The starting design was a 117-residue nanobody (VHH) against long-chain fatty acid--CoA ligase from Halobacteriales, whose sequence here may cover only one domain. All structures and outcomes below came from computation, and none was measured experimentally.

Target sequence: MMNVGGENVYPAEVESLLSAHPSVRDVCVISLPHSIKGAAPVALVIADETSEEEIKQFALNNGPAYAHPRRVLFVPTLPLSGTGKIDRLAAKDIALQHFPDPL

Starting nanobody: EVQLVESGGGLVQPGGSLRLSCAASGGTSSRNVMGWFRQAPGKEREFVAAIVMDNGFAAYADSVKGRFTISADNSKNTAYLQMNSLKPEDTAVYYCAKRDFGEPRDWGQGTLVTVSS

Structure prediction before any mutation:
Amino acid sequence: MMNVGGENVYPAEVESLLSAHPSVRDVCVISLPHSIKGAAPVALVIADETSEEEIKQFALNNGPAYAHPRRVLFVPTLPLSGTGKIDRLAAKDIALQHFPDPL
Amino acid sequence: EVQLVESGGGLVQPGGSLRLSCAASGGTSSRNVMGWFRQAPGKEREFVAAIVMDNGFAAYADSVKGRFTISADNSKNTAYLQMNSLKPEDTAVYYCAKRDFGEPRDWGQGTLVTVSS
Repeated sequence: MMNVGGENVYPAEVESLLSAHPSVRDVCVISLPHSIKGAAPVALVIADETSEEEIKQFALNNGPAYAHPRRVLFVPTLPLSGTGKIDRLAAKDIALQHFPDPL
Repeated sequence: EVQLVESGGGLVQPGGSLRLSCAASGGTSSRNVMGWFRQAPGKEREFVAAIVMDNGFAAYADSVKGRFTISADNSKNTAYLQMNSLKPEDTAVYYCAKRDFGEPRDWGQGTLVTVSS
């Protein structure tokens, strides 16, 4: 759960929304710092040919605007824990390396 | 191997309704997305609707929002597409699709829907 400009956003709900996108094979949503909103959703996505703008627009068309991912990072794989589940801490670290400054 | 059994296509007048169904078997993941794509002659296959089977989240192409409703019966591994207010532009072969998360999409054989007066 993250708070985006006063709205509660649940990563799992954003992941469900993005999983419905025809080009998305898998997704992990984490929060990154945002200079105005406090936090914002960022998506790491395994996808067929598509763009960040298409994924953001899909989210805007199919869900609330405050919950749409502000950035989308395309990855060949998602980091997994020792149990084989997606490692959200590792995913956040990958995203911070790519987006080191507040959004 | 995933197998998809489709039904519900046919001929209908403009303004009419049809309901498609798609029953899946053989998948190994509890997390999956089912949906429909359609292909009119001479056009590329296009997204219509999808539903995340374990929680019921649904998404639609803009061209069908408000007219089509996708739903799921997860206990039967079955998705349904209720198509209302059909227009001639909806004429296409409708393909059921299923994707286990992280995997390529599996396809049904397709069902023809014709909307004509």

Positions are numbered sequentially along each chain, without an antibody numbering scheme. The binder's CDR2 lay along a target helix, with N55 hydrogen-bonded to S16, V52 and F57 against that same residue, and A50 against A20. Binder F37 and F47 met the target's loop residue P22, while A59, Y60 and K65 reached a helical patch formed by target F58, N61 and N62. In CDR3, F101 rested on target S19, and R99, G102 and R105 hydrogen-bonded to the target backbone between P22 and R25.

A script chose the substitutions, and each mutant was built on the best design so far, called the baseline.

## Mutant 1: F57D, R99K

The mutant with F to D at position 57 and R to K at position 99 was predicted to be a far weaker binder than the baseline. F57 had covered target S16 and L17. R99 had hydrogen-bonded to the backbone of target P22 and V24, leaned on R25 and formed a salt bridge with D48. The mutant could not be placed reliably. Lysine keeps the charge but lacks arginine's broad array of hydrogen-bond donors, which may have mattered.

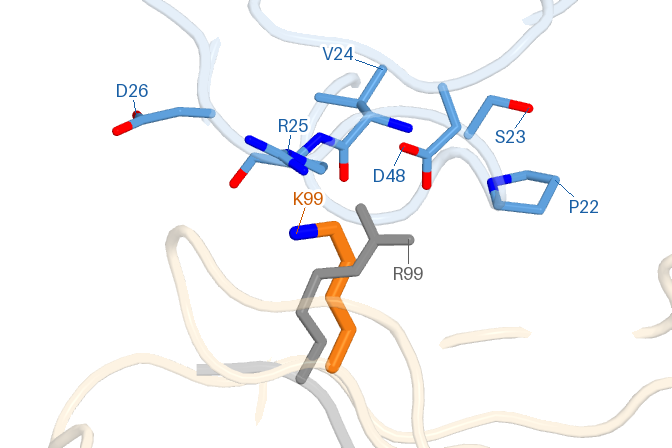
R to K at position 99 near target P22, V24, R25 and D48, with the old side chain gray, the new one orange and target residues blue. Dashes in these pictures mark polar contacts in a single prediction; the text goes by what most predictions agree on, which may be fewer bonds.

## Mutant 2: R99Q, F101Y

With R to Q at position 99 and F to Y at position 101, predicted binding greatly underperformed the baseline. Glutamine is shorter than arginine and cannot form the salt bridge with target D48, while tyrosine added a hydroxyl to the ring that had met target S19. No dependable pose emerged to separate these effects.

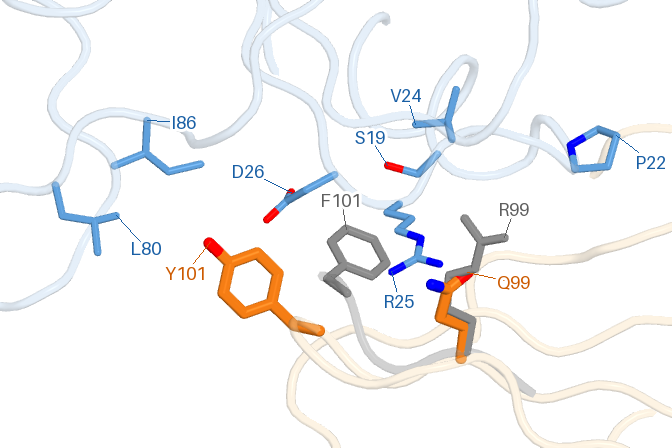
R to Q at position 99 and F to Y at position 101, laid onto the earlier pose, near target S19, P22, V24 and R25.

## Mutant 3: A59S, F101W

Given A to S at position 59 and F to W at position 101, the mutant was expected to fall far short of the baseline. A59 had nestled against target F58 and N62, and F101 against S19. Added polarity at the first site or bulk at the second could have been responsible, but the binder's placement was too uncertain to tell.

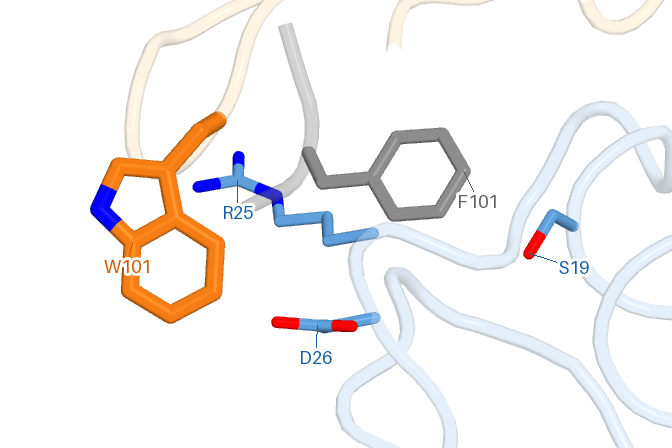
F to W at position 101, laid onto the earlier pose, beside target S19, R25 and D26.

## Mutant 4: R99D, F101K

Changing R to D at position 99 and F to K at position 101 was classed as strongly reducing predicted affinity. No convincing complex formed in the model. Aspartate cannot donate the hydrogen bonds that R99 gave the target backbone, and its charge would repel target D48. Lysine also removed the aromatic face lying on target S19.

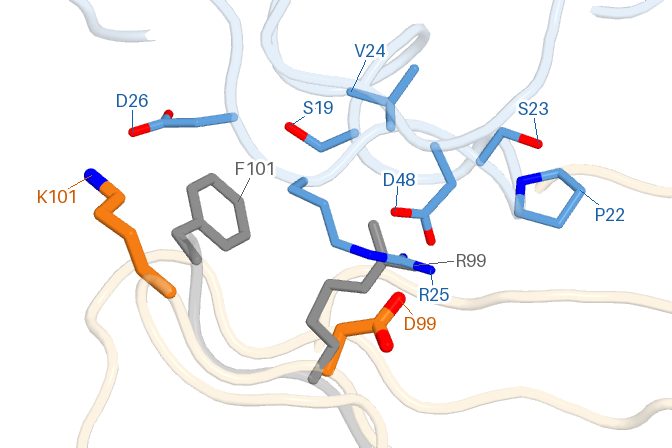
R to D at position 99 and F to K at position 101 among target S19, P22, V24, R25 and D48.

## Mutant 5: F101H, P104Y

Swapping F to H at position 101 and P to Y at position 104 left a much weaker binder in the prediction. F101 had contacted target S19, whereas P104 only grazed R25. Losing proline may have loosened CDR3, but with no trustworthy pose, the contacts offered no explanation.

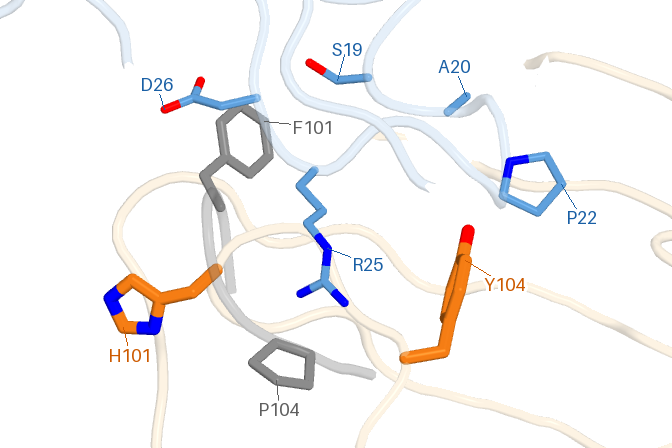
F to H at position 101 and P to Y at position 104 near target S19, P22 and R25.

## Mutant 6: R99I, P104D

According to the model, R to I at position 99 with P to D at position 104 sharply decreased binding. Isoleucine's side chain can form neither R99's hydrogen bonds nor its salt bridge. Aspartate introduced a negative charge where P104 had brushed target R25, but no reliable pose showed the two pairing.

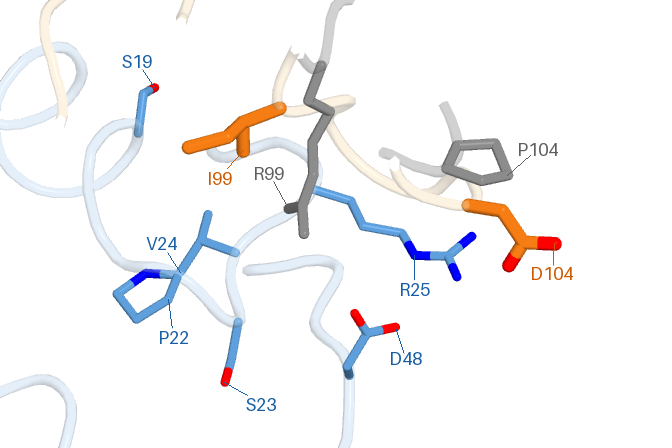
R to I at position 99 and P to D at position 104, laid onto the earlier pose, near target P22, V24, R25 and D48.

## Mutant 7: A59F, R99K

The mutant carrying A to F at position 59 and R to K at position 99 was modelled as much the weaker binder, and its placement was uncertain. A large ring replaced the methyl group facing target F58 and N62. Lysine had again failed to stand in for R99, hinting that positive charge was not enough, though both attempts included another substitution.

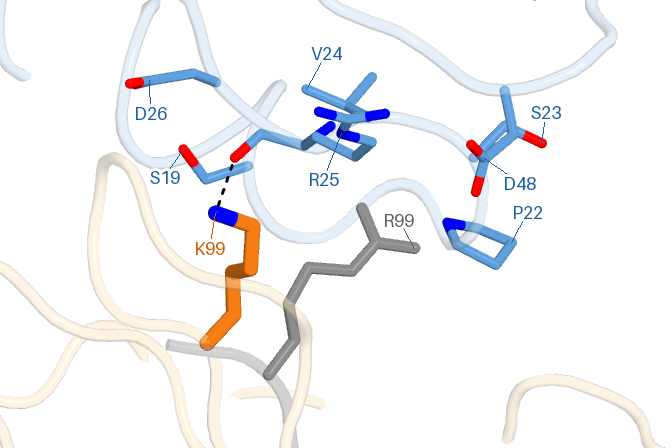
R to K at position 99 near target S19, P22, V24, R25 and D48.

## Mutant 8: R105L

With R to L at position 105 alone, computed binding lagged far behind the baseline. R105 had donated a hydrogen bond to the backbone of target P22, and the mutant found no credible pose. Leucine has no side-chain donor, so losing that bond was a plausible cause.

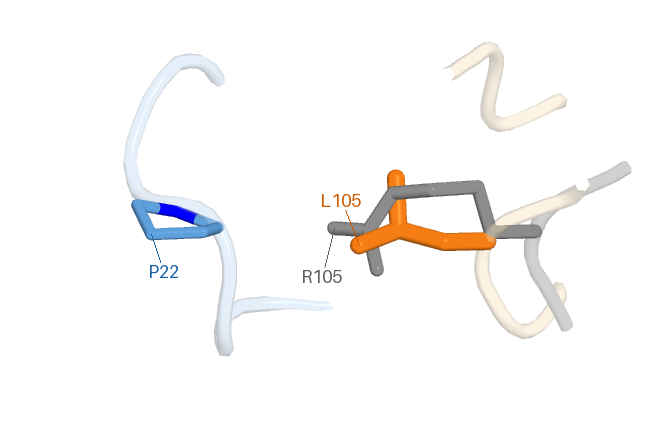
R to L at position 105 beside target P22.

## Mutant 9: N55T, F101P

Given N to T at position 55 and F to P at position 101, the mutant was expected to surpass the baseline. T55 kept the hydrogen bond to target S16. P101 gave up phenylalanine's contact with target S19 and only skimmed R25 and D26. Elsewhere, binder R31 gained a salt bridge with target D26 and F57 reached A20, while Y60 lost its backbone hydrogen bond to N62.

Proline may have stiffened CDR3 or made room for the salt bridge, but neither substitution was tested alone. Both were carried into the new baseline.

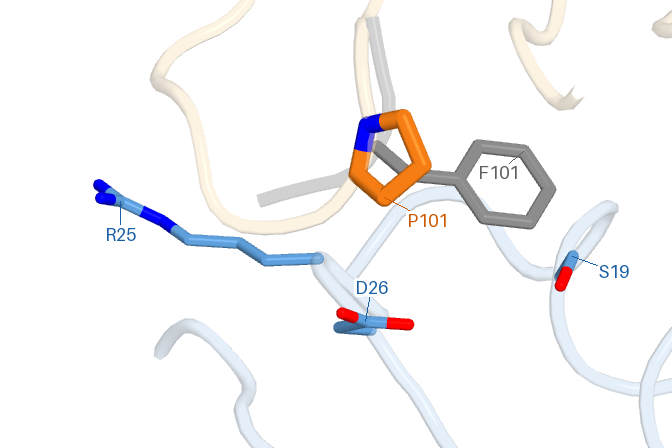
F to P at position 101 near target S19, R25 and D26.

## Mutant 10: R31K, R99Q

The combination of R to K at position 31 and R to Q at position 99 was predicted to be strongly affinity-reducing. R31 had paired with target D26, and R99 had by now bonded to the backbone of S19 and V24. Both replacements have less reach and fewer donors, which may explain why no reliable pose remained.

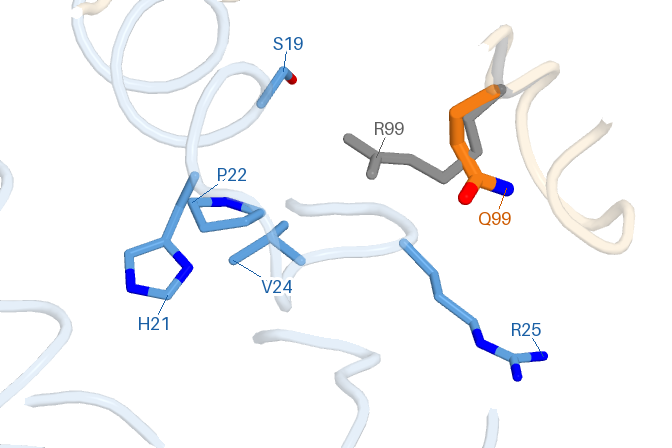
R to Q at position 99, laid onto the earlier pose, near target S19, V24 and R25.

## Mutant 11: T55D, R99F

Swapping T to D at position 55 and R to F at position 99 gave a far weaker predicted binder, with no settled placement. Aspartate could in principle accept a hydrogen bond from target S16, T55's partner. Phenylalanine, however, has no donor for the target carbonyls that R99 had engaged, making it the likelier culprit.

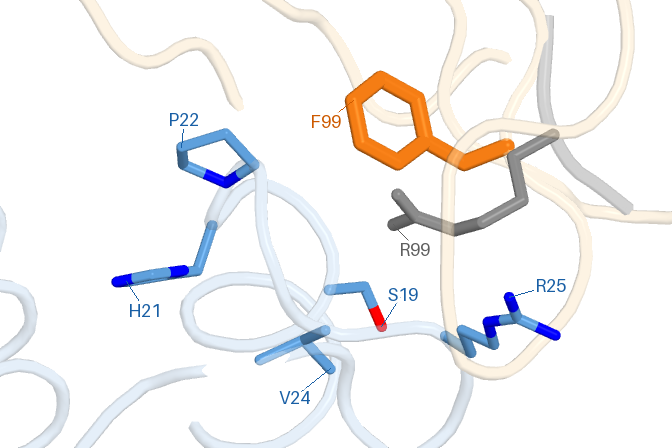
R to F at position 99, laid onto the earlier pose, near target S19, V24 and R25.

## Mutant 12: R105W

In the structural model, R to W at position 105 greatly increased binding. Tryptophan preserved the hydrogen bond to the backbone of target P22 and also lay against that proline. Binder V52 gained contact with target A20, A59 with N62, and Y60 recovered its backbone bond to N62.

An indole offers both an NH donor and a flat face suited to a proline ring. Together with the leucine result, this suggested that the site rewarded nonpolar contact provided a donor remained. W105 joined the baseline.

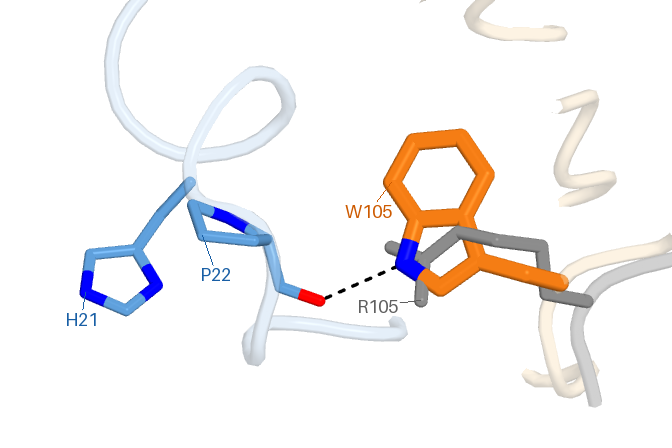
R to W at position 105 beside target H21 and P22.

## Mutant 13: R99L, D100K

The mutant with R to L at position 99 and D to K at position 100 was computed to bind far more weakly than the baseline. R99 had been bonding to the backbone of target S19, H21, P22 and V24, which leucine's side chain cannot do. D100 had only grazed target R25, but lysine there risked charge repulsion. The model could not position this mutant with confidence.

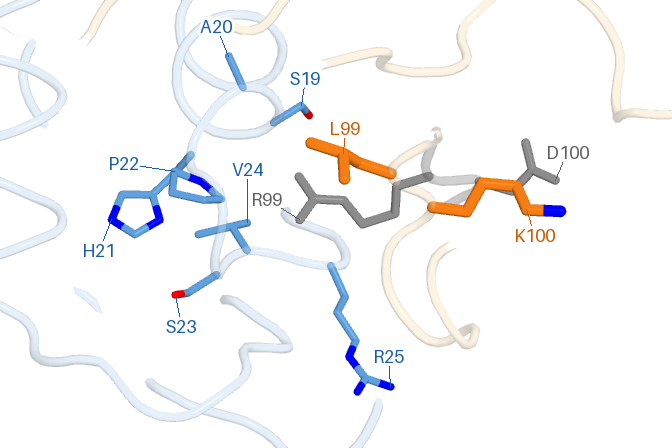
R to L at position 99 and D to K at position 100, laid onto the earlier pose, beside the target stretch from S19 to R25.

## Mutant 14: G102Y, W105D

With G to Y at position 102 and W to D at position 105, modelled binding greatly underperformed the baseline. G102's backbone bond to target R25 gave way to Y102 contacts with I46 and T77 and a hydrogen bond to the backbone of L78. D105 left target P22 and formed a salt bridge with R25, but sat near the like-charged D48.

Binder R31 gained a salt bridge with target E15, while R99 came close to the positive R25, and F57, A59 and Y60 all lost N62. The binder appeared to have shifted, trading its anchors for a poorer arrangement.

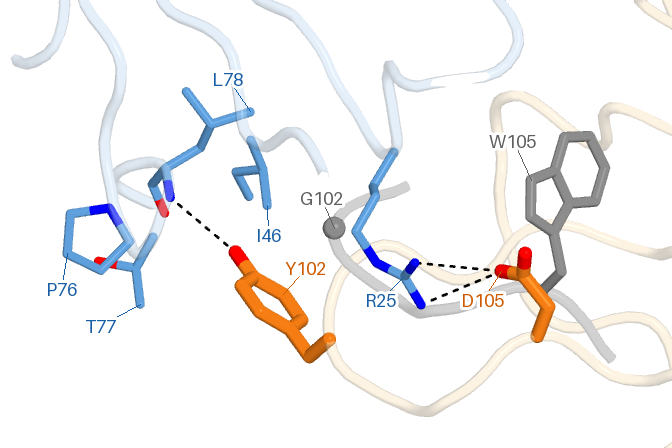
G to Y at position 102 and W to D at position 105 near target R25, I46, T77 and L78, with the old binder laid onto the new pose.

## Mutant 15: V52T, A59F

Given V to T at position 52 and A to F at position 59, the mutant was expected to fall well below the baseline, by a large margin. T52 added target S19 to valine's contact with A20, and F59 added P22 to alanine's contacts with F58 and N62. However, binder F37 lost target P22, A50 lost A20, and Y60 lost its bond to N62. The larger ring may have pushed its neighbors off the target, although threonine's share was unknown.

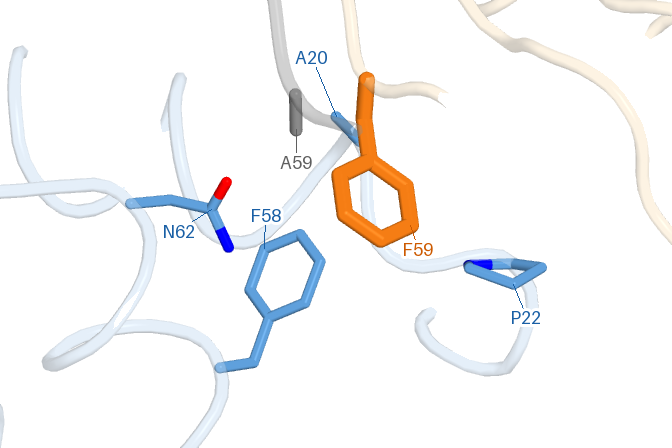
A to F at position 59 among target A20, P22, F58 and N62.

## Mutant 16: R99N, E103Q

Changing R to N at position 99 and E to Q at position 103 was classed as a large loss of predicted affinity, with no dependable pose. E103 had made only marginal contact with target R25. Asparagine can donate hydrogen bonds, but was probably too short to span the target backbone from S19 to V24 as R99 had.

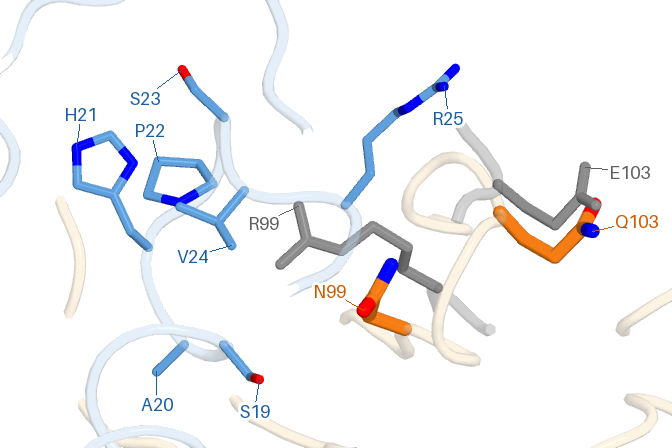
R to N at position 99 and E to Q at position 103 beside the target stretch from S19 to R25.

## Mutant 17: A59L

Swapping A to L at position 59 produced a weaker binder in the prediction. Leucine kept contact with target F58 but exchanged N62 for A20. Binder A50 and V52 both lost target A20, and F57 lost N62, although R99 gained contact with V24. This single substitution supported the idea that bulk at position 59 displaced neighboring contacts.

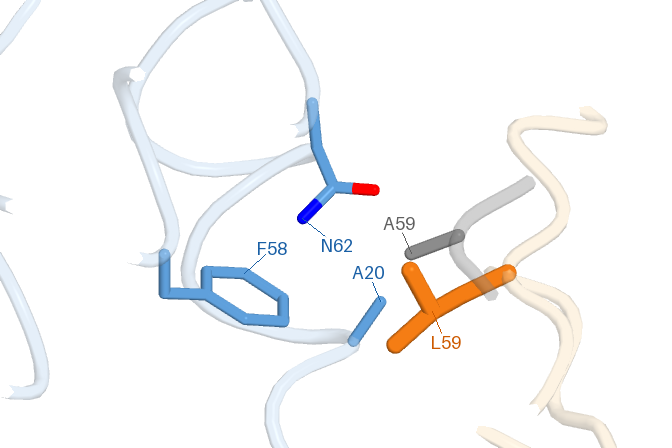
A to L at position 59 among target A20, F58 and N62.

## Mutant 18: F57S, P101I

According to the model, F to S at position 57 with P to I at position 101 increased binding. F57 had spread across target L17, A20 and N62, whereas S57 sat against S16 and hydrogen-bonded to it. I101 made firmer contact with target D26 than proline had.

Binder F47 gained contact with target F58, D62 bonded to N61, and R99 exchanged its bond to the H21 backbone for one to R25. Binder R31 lost its salt bridge and V33 lost target S19. A small hydroxyl side chain seemed to suit the polar S16, but credit could not be divided. Both substitutions entered the baseline.

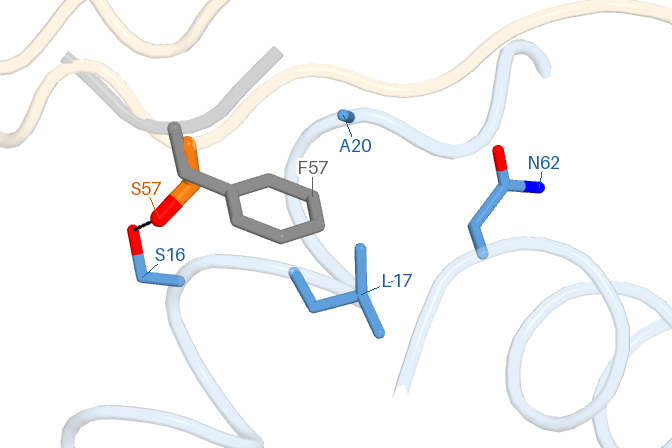
F to S at position 57 near target S16, L17, A20 and N62.

## Mutant 19: T55S, I101Y

The mutant with T to S at position 55 and I to Y at position 101 was predicted to be weaker than the baseline. S55 retained the bond to target S16, and Y101 touched S19 as well as D26. Binder V33 regained target S19, and R99's bond moved from the R25 backbone back to H21. These contacts did not clearly explain the decline.

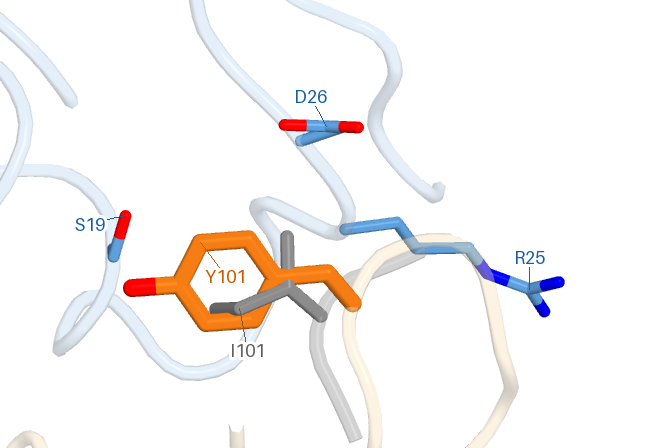
I to Y at position 101 near target S19, R25 and D26.

## The resulting design

Mutant 18 was the best design overall, with a confidently modelled interface and far better predicted binding than the start. It carried N to T at position 55, F to S at position 57, F to I at position 101 and R to W at position 105.

Final sequence: EVQLVESGGGLVQPGGSLRLSCAASGGTSSRNVMGWFRQAPGKEREFVAAIVMDTGSAAYADSVKGRFTISADNSKNTAYLQMNSLKPEDTAVYYCAKRDIGEPWDWGQGTLVTVSS

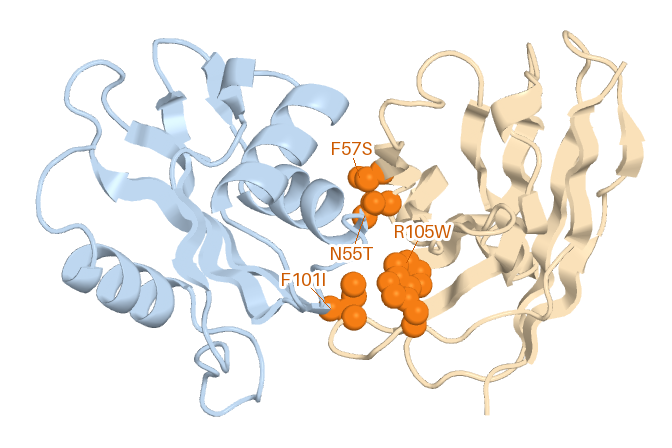
The whole final complex, with the target pale blue, the binder pale orange and side chains that differ from the start as orange spheres.

The predictions favored a binder that satisfied the target's exposed backbone from S19 to R25. Arginine at position 99 supplied long-reaching donors, and every mutant replacing it fared far worse, though each carried a second substitution. G102 added a backbone-to-backbone bond with target R25. Tryptophan at position 105 was the clearest individual gain, donating a hydrogen bond to target P22 while enclosing it together with binder F37 and F47.

Along the helices, the predictions favored small side chains: the hydroxyls of binder T55 and S57 for target S16, A50 against A20, and A59 against F58 and N62. Binder Y60, D62 and K65 supplied hydrogen bonds to target N61 and N62. At position 101, proline and isoleucine appeared in improved mutants, though never as lone substitutions. The models argued against replacing R99, adding bulk at position 59 or removing the donor at position 105, and they did not reward new contacts that came at the expense of these anchors.